Designing a minibinder against CowN

The site on CowN, the N(2)-fixation sustaining protein of Pseudomonadota, poses a problem of mixed chemistry. Its largely helical surface sets aromatic and aliphatic side chains among histidines, asparagines and charged groups, so a binder has to cover greasy patches while compensating polar groups for the water they lose.

Target sequence: MSQDQDNTATDRYVSFIGIECDRNAERIVGFIERLAKGPASDNAYWQAFLEKIEKSRSGDTATGDALFLVHSHINLIRDLFEEYDDEEAMALLEKVEIECC

Starting binder, a helical design of 88 residues: MSKEERIKRIKEVIEELLKEASPEEAPYLLAVVFQYLSEFLFEKTGIDISPIVEAYLASLDMPAYFAVKRKYPEKLEELRKLFRELRR

In silico complex, binder last:
């Protein structure tokens, strides 16, 4: 990491990236929802994950936002997307992992 | 490979990772392990520890977490496959 970055440039870059990251995290949740309501509908772990998403959307501050939930479950999300060979979802997940730390 | 052999290999991979890792890196590797363990435990017992795993991850520096993940790709990939096979 460059230690020569000033706070002003970093703040603006982070703010733009932060908006995109929140949007892409919601898109990842959309892929999860489609799989969990379809071919993975019998997977109790993913049904429980959908409940966390609903709590987050309803304003439960104890539940993290979508980006946090994606990050904290990211290895399992990768497995889900690979199991159903969803190339678009896998590419987006990698982008979120790289850009949205 | 039997389930017992898979469990033994999972333990060995975790031990190898923790032996290679610095003390500063180990918590991030454990974050990966806890995610897989959470899913496995939920599937086998109905006990959901994911809120505990989430709280643990909330205490971590996320850029450092992803950097450490990228440093150990072969062992972490082996671990992923072992957990997936164990669930079958």
């Amino acid at each position: 990491m460059s230690q020569d970055q000033d706070n002003t440039a970093t703040d603006r870059y982070v703010s733009f990236i932060g908006i995109e990251c929140d949007r892409n995290a919601e898109r990842i949740v959309g892929f999860i929802e489609r799989l969990a309501k379809g071919p993975a509908s019998d997977n109790a772990y993913w049904q429980a994950f959908l409940e966390k998403i609903e709590k987050s959307r309803s304003g439960d501050t104890a539940t993290g936002d979508a980006l946090f939930l994606v990050h904290s479950h990211i290895n399992l999300i990768r497995d889900l997307f690979e199991e159903y060979d969803d190339e678009e979802a896998m590419a987006l997940l990698e982008k979120v992992e790289i850009e949205c730390c | 490979m039997s389930k017992e052999e898979r469990i033994k290999r999972i333990k060995e991979v975790i031990e190898e990772l923790l032996k290679e890792a610095s003390p500063e890196e180990a918590p991030y590797l454990l974050a990966v392990v806890f995610q897989y363990l959470s899913e496995f435990l939920f599937e086998k017992t109905g006990i959901d520890i994911s809120p505990i795993v989430e709280a643990y991850l909330a205490s971590l520096d996320m850029p450092a977490y992803f950097a450490v993940k990228r440093k150990y790709p072969e062992k972490l990939e082996e671990l992923r496959k072992l957990f997936r096979e164990l669930r079958r």

All structures and binding outcomes here come from computation, and none has been measured. Each trial applies one or more swaps to the baseline, the best binder so far.

Trial 1 is S50F/L57G/K69I. Binder Ser50 hydrogen-bonds to target Lys52, Leu57 rests on target Ser72, and Lys69 has a hydrogen bond to target Asn75 and a salt bridge to target Glu97. The combination is predicted to impair binding severely. No reliable bound arrangement emerges. Crowding by phenylalanine or loosening of the helix by glycine could contribute, but the swaps cannot be separated.

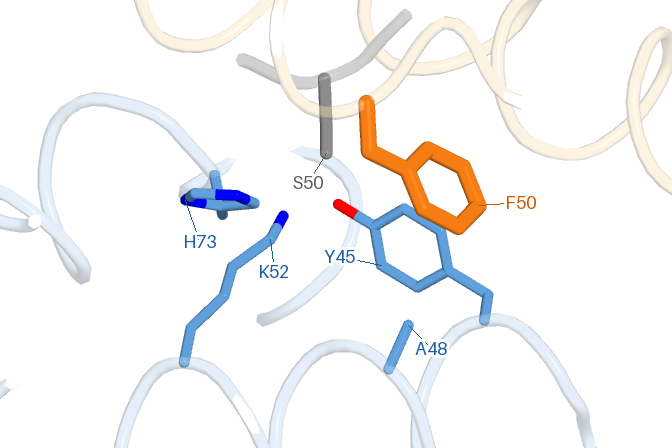
S50F beside target Tyr45, Ala48, Lys52 and His73, with the old side chain gray, the new one orange and target residues blue. Each close-up shows one of several predicted models, with close polar atoms joined by dashes; some don't hold up in repeat predictions, and the text doesn't count them.

Trial 2, E54F/K69L, again replaces binder Lys69, along with Glu54, which pairs with target Lys52, hydrogen-bonds to target His73 and touches target Phe68. It underperforms by a wide margin in silico. Phe54 lies against target Phe68 and Ser72, while Leu69 hardly reaches the target. Aromatic packing is probably a poor exchange for the polar bonds of Glu54.

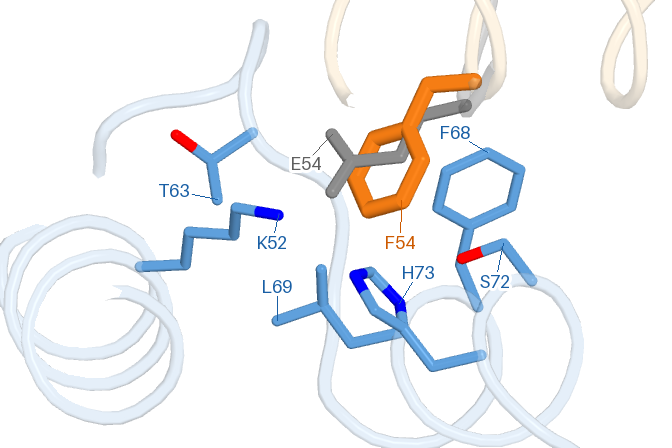
E54F among target Lys52, Phe68, Ser72 and His73.

Trial 3, E54D/K69E/R80M, changes the same two positions and binder Arg80, which forms salt bridges with target Asp79 and Glu82. These swaps are expected to reduce affinity. The shorter Asp54 still pairs with target Lys52 but misses His73. Glu69 pairs with target Arg78 yet sits near the like-charged Glu97, and Met80 gives up the arginine's salt bridges. Any of these costs could matter.

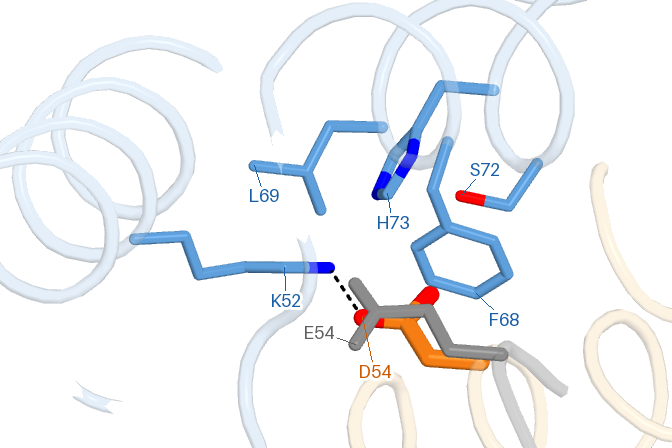
E54D with target Lys52, Phe68 and His73.

Trial 4 makes the single swap L57F, where the binder's leucine meets target Ser72. Predicted binding is essentially unchanged, and the swap is not kept. The ring touches the same serine and finds no further partner, which may be why its extra surface adds nothing here.

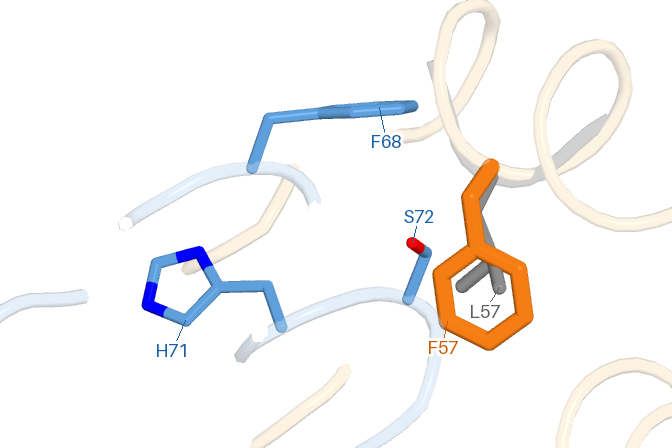
L57F near target Phe68, His71 and Ser72.

Trial 5, S22T, alters a binder loop residue with no lasting target contact. The variant underperforms in silico. Threonine makes no steady contact either, so the interface does not explain the result.

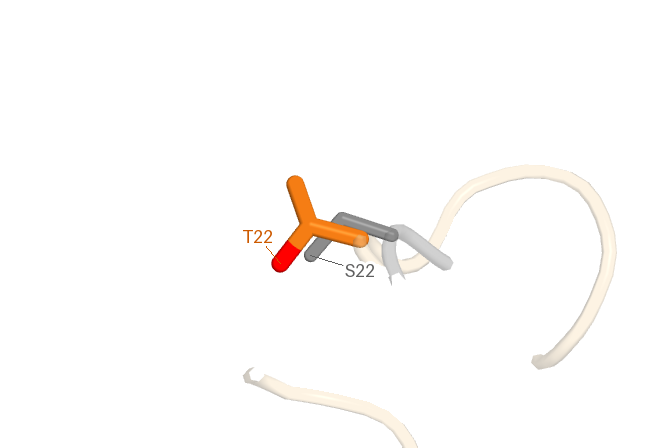
S22T, with no target residue close enough to draw.

Trial 6 puts A64P in the binder's fourth helix, where the alanine does not engage the target. It is predicted to impair binding. Proline gains no contact, but its neighbours shift: Pro63 leaves target Cys101, and Phe66 trades target His71 and Ile74 for Ile98. Proline lacks a backbone NH and restricts the chain, so it may distort this segment.

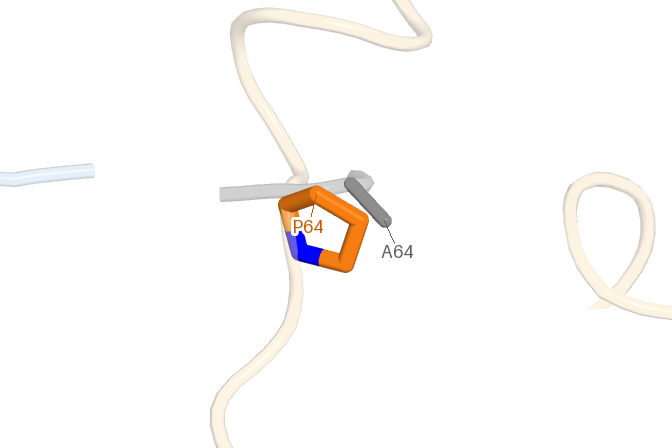
A64P, with no target residue within drawing range.

In trial 7, A31G removes a methyl group in the binder's second helix that has no stable target partner. Expected affinity stays about level, and the baseline stands. Glycine likewise makes no contact, and any added flexibility seems tolerated.

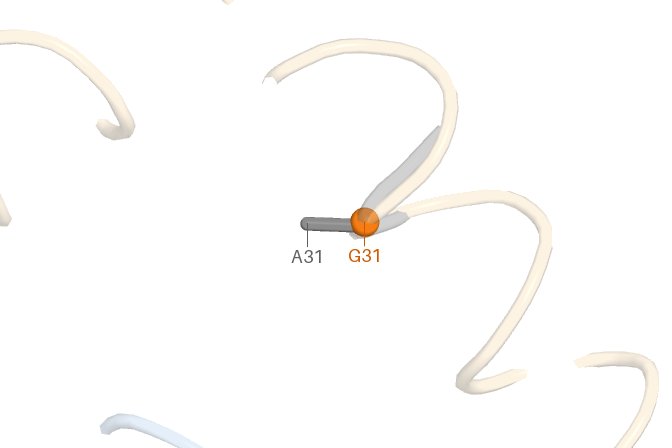
A31G, with no target residue near enough to show.

Trial 8 is Q35A. Binder Gln35 hydrogen-bonds to the target backbone at Ser72 and Asn75 and to the Asn75 side chain, and also touches target His73. The swap is expected to reduce affinity sharply. Alanine only rests against target Ser72, and binder Glu39 loses its contact with target Tyr45. This single change suggests that the glutamine's amide anchors the second helix.

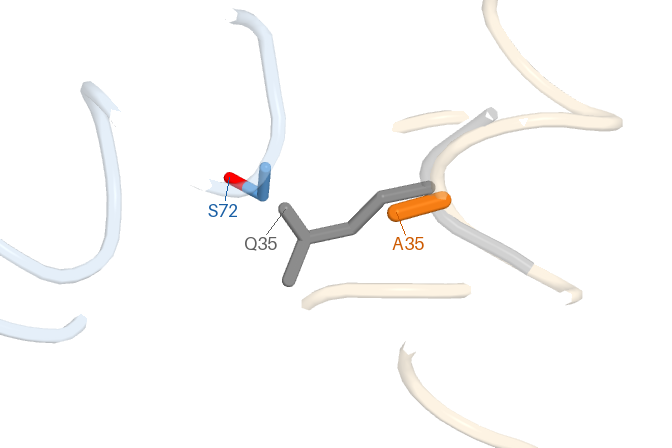
Q35A near target Ser72, with the old binder laid onto the new pose.

Trial 9, M62R, replaces a binder methionine lying against target His71. It underperforms the baseline in silico. Arginine keeps that contact, adds a hydrogen bond to the histidine and reaches target Cys101, so contacts alone do not account for the loss. Partly burying a charge is one possible cost.

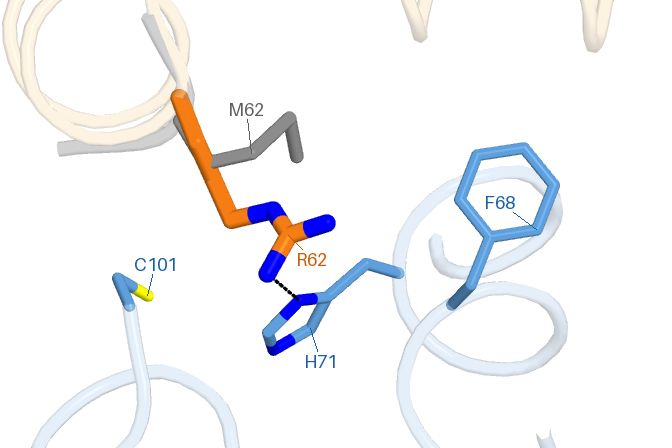
M62R beside target Phe68, His71 and Cys101.

Trial 10 is Y65L/R70K. Binder Tyr65 hydrogen-bonds to target Asn75, and Arg70 grazes target Glu97. The pair performs on a par with the baseline in silico and is set aside. Neither new residue holds a target contact, which suggests that the tyrosine's bond is dispensable or offset by repacking nearby.

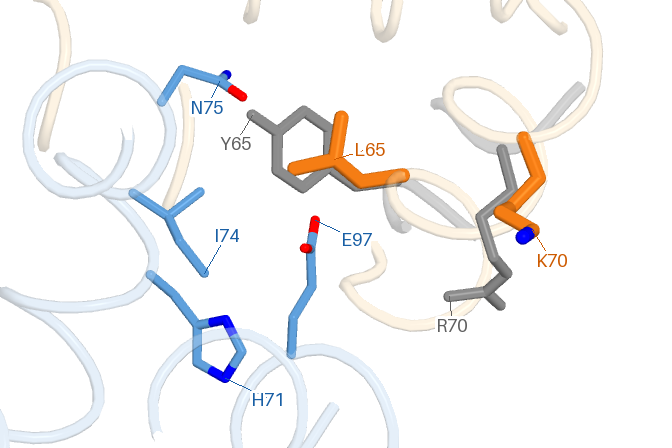
Y65L/R70K with target His71, Ile74, Asn75 and Glu97.

Trial 11 is E39Q/S59T. Binder Glu39 lies against target Tyr45 and Leu76, close to the like-charged Asp79, while binder Ser59 has no steady partner. The pair is predicted to improve binding and becomes the baseline. Gln39 keeps the packing without the charge, binder Arg87 gains a salt bridge to target Asp79, and Thr59 stays out of contact. Relief of repulsion is the likely reason, although neither swap is tested alone.

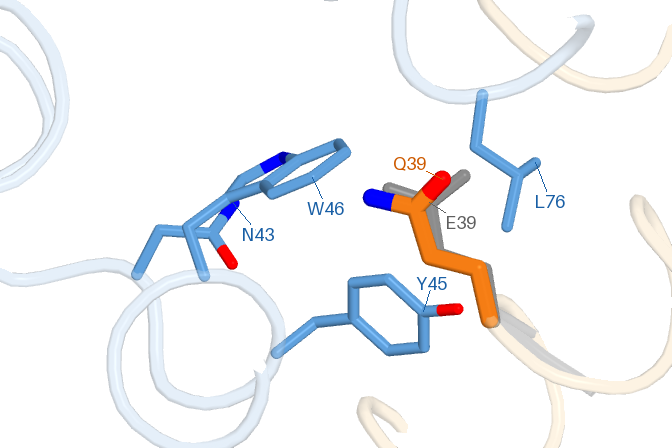
E39Q among target Asn43, Tyr45, Trp46 and Leu76.

Trial 12 is Y36F/Q39D/F66Q. Binder Tyr36 touches target Asn75 and Leu76, Gln39 touches target Tyr45 and Leu76, and Phe66 sits among target His71, Ile74, Glu97 and Cys101. The variant underperforms heavily in silico. Its position on the target is too uncertain for contacts to be read. Restoring an acid at 39 and removing a hydrophobic ring at 66 are both plausible causes.

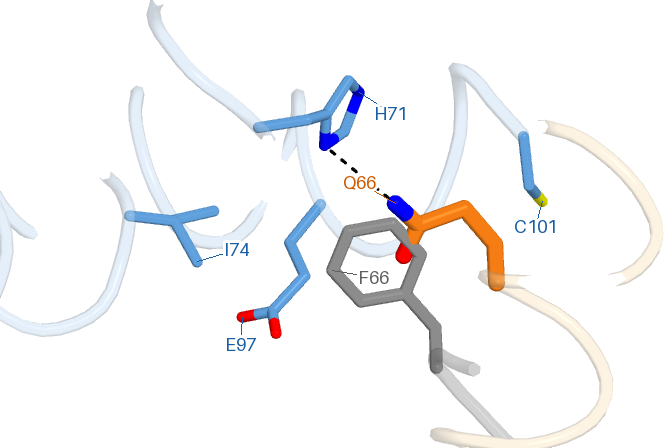
F66Q among target His71, Ile74, Glu97 and Cys101.

Trial 13, S38W, enlarges a binder serine that only brushes target Tyr45. It is predicted to impair binding greatly. Tryptophan contacts target Tyr45, Lys52 and His73, but binder Gln35 loses a hydrogen bond that it makes in this baseline to the backbone of target Ile74. The large indole may wedge the surfaces out of their preferred fit.

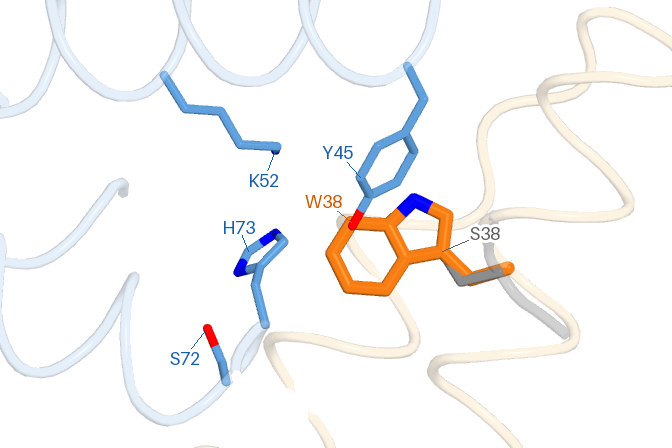
S38W beside target Tyr45, Lys52, Ser72 and His73.

Trial 14 is S50H/P63W/R87W. Binder Ser50 hydrogen-bonds to target Lys52, Pro63 touches target Cys101, and Arg87 pairs with target Asp79. Together the swaps are expected to reduce affinity steeply. His50 bonds to target Ser72 and His73, and Trp63 to the backbone of target Cys101. However, the salt bridge at 87 disappears, as do the bonds from binder Glu54 to target His73 and from Gln35 to target Ile74. The new contacts may displace better ones.

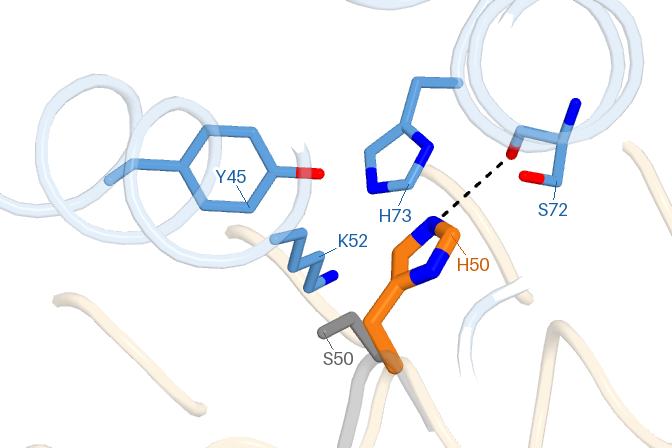
S50H with target Tyr45, Lys52, Ser72 and His73.

Trial 15 repeats L57F, now on the E39Q/S59T baseline, where the leucine still touches target Ser72. It outperforms that baseline in silico and is carried forward. This time the ring reaches target His71 as well as Ser72. That added packing may explain the difference from trial 4, and the comparison shows that a swap's computed value can depend on the surrounding sequence.

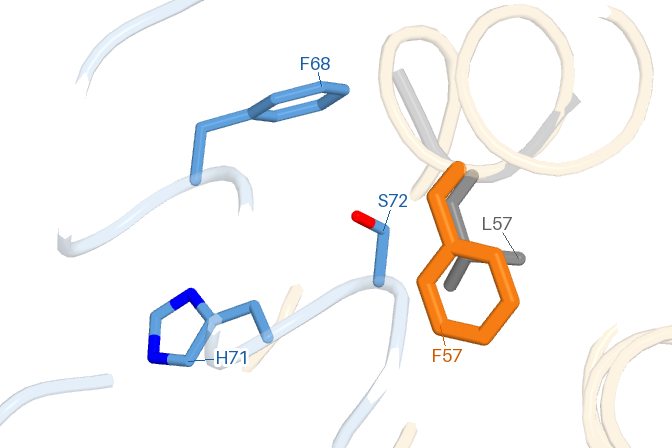
L57F alongside target Phe68, His71 and Ser72.

Trial 16 is Q39A/E43L. Binder Gln39 rests on target Tyr45 and Leu76, and Glu43 hydrogen-bonds to target Asn43. No clear change in affinity is expected, so neither swap is kept. Ala39 retains both contacts, while Leu43 exchanges the hydrogen bond for packing against target Ala44 and Tyr45. Position 39 may need neutrality more than it needs an amide.

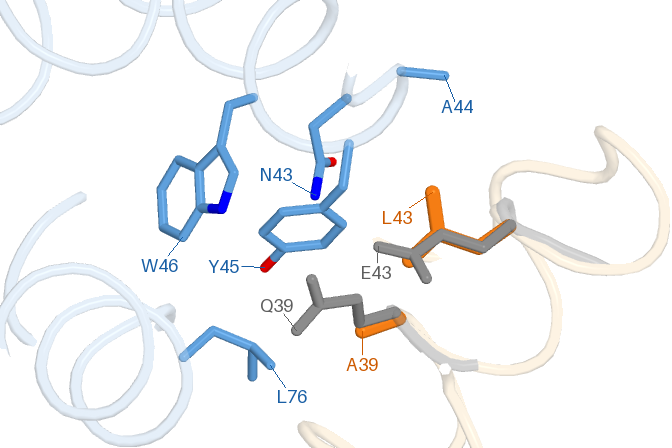
Q39A/E43L near target Asn43, Ala44, Tyr45 and Leu76.

Trial 17 is Y36A/I47F/S50T. Binder Tyr36 contacts target Asn75 and Leu76, the loop residue Ile47 has no regular partner, and Ser50 bonds to target Lys52. The variant roughly matches the baseline in silico and is not adopted. Thr50 preserves the bond and adds contact with target Tyr45 and His73, Ala36 just skims target Leu76, and Phe47 remains uninvolved. Gains and losses may cancel.

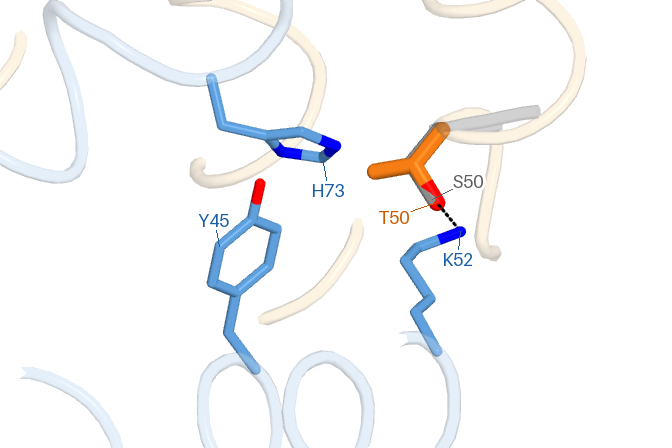
S50T beside target Tyr45, Lys52 and His73.

Trial 18 is K11A/P51A/K69V. Binder Lys11 has no steady target contact, Pro51 lightly touches target Lys52, and Lys69 now holds only its hydrogen bond to target Asn75. The set is expected to enhance affinity and becomes the baseline. Ala11 and Val69 make no steady contact, and Ala51 remains marginal, so the contacts do not explain the gain. Alanine may suit the third helix better than proline, but no swap can be credited individually.

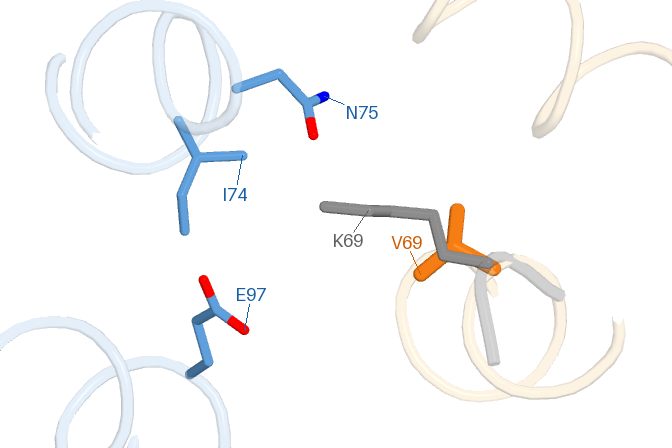
K69V near target Ile74, Asn75 and Glu97.

The best design overall carries K11A/E39Q/P51A/L57F/S59T/K69V. It far outperforms the starting binder in silico, and its interface is predicted with confidence.

Final sequence: MSKEERIKRIAEVIEELLKEASPEEAPYLLAVVFQYLSQFLFEKTGIDISAIVEAYFATLDMPAYFAVVRKYPEKLEELRKLFRELRR

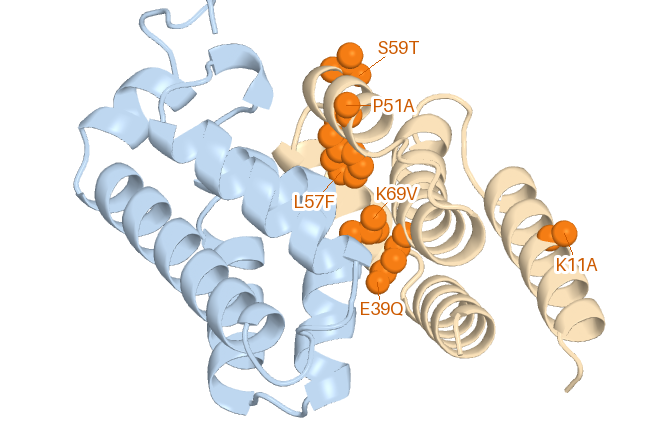
The final complex, with the target pale blue, the binder pale orange and side chains that differ from the start as orange spheres.

Against this site, the predictions favor well-placed polar anchors surrounded by hydrophobic packing. Binder position 35 has the clearest case, with a glutamine that bonds to the target backbone at His71, Ser72 and Asn75. Position 54 appears to want glutamate, long enough to reach both target Lys52 and His73, though that evidence comes from combined swaps. Position 39 does best uncharged near target Asp79, and position 57 benefits from a phenylalanine when the ring reaches target His71. The modelled interface also uses binder Phe42 against target Tyr45, Phe66 against target His71 and Ile74, and Arg80 paired with target Asp79 and Glu82, although none of these is tested alone.

The predictions also favor small side chains at binder positions 38 and 50, and methionine over arginine at 62, while the bonds from 65 and 69 to target Asn75 seem negotiable. They argue against an acid at 39, proline at 64, threonine at 22, and bulky residues that add contacts at the expense of the anchoring hydrogen bonds.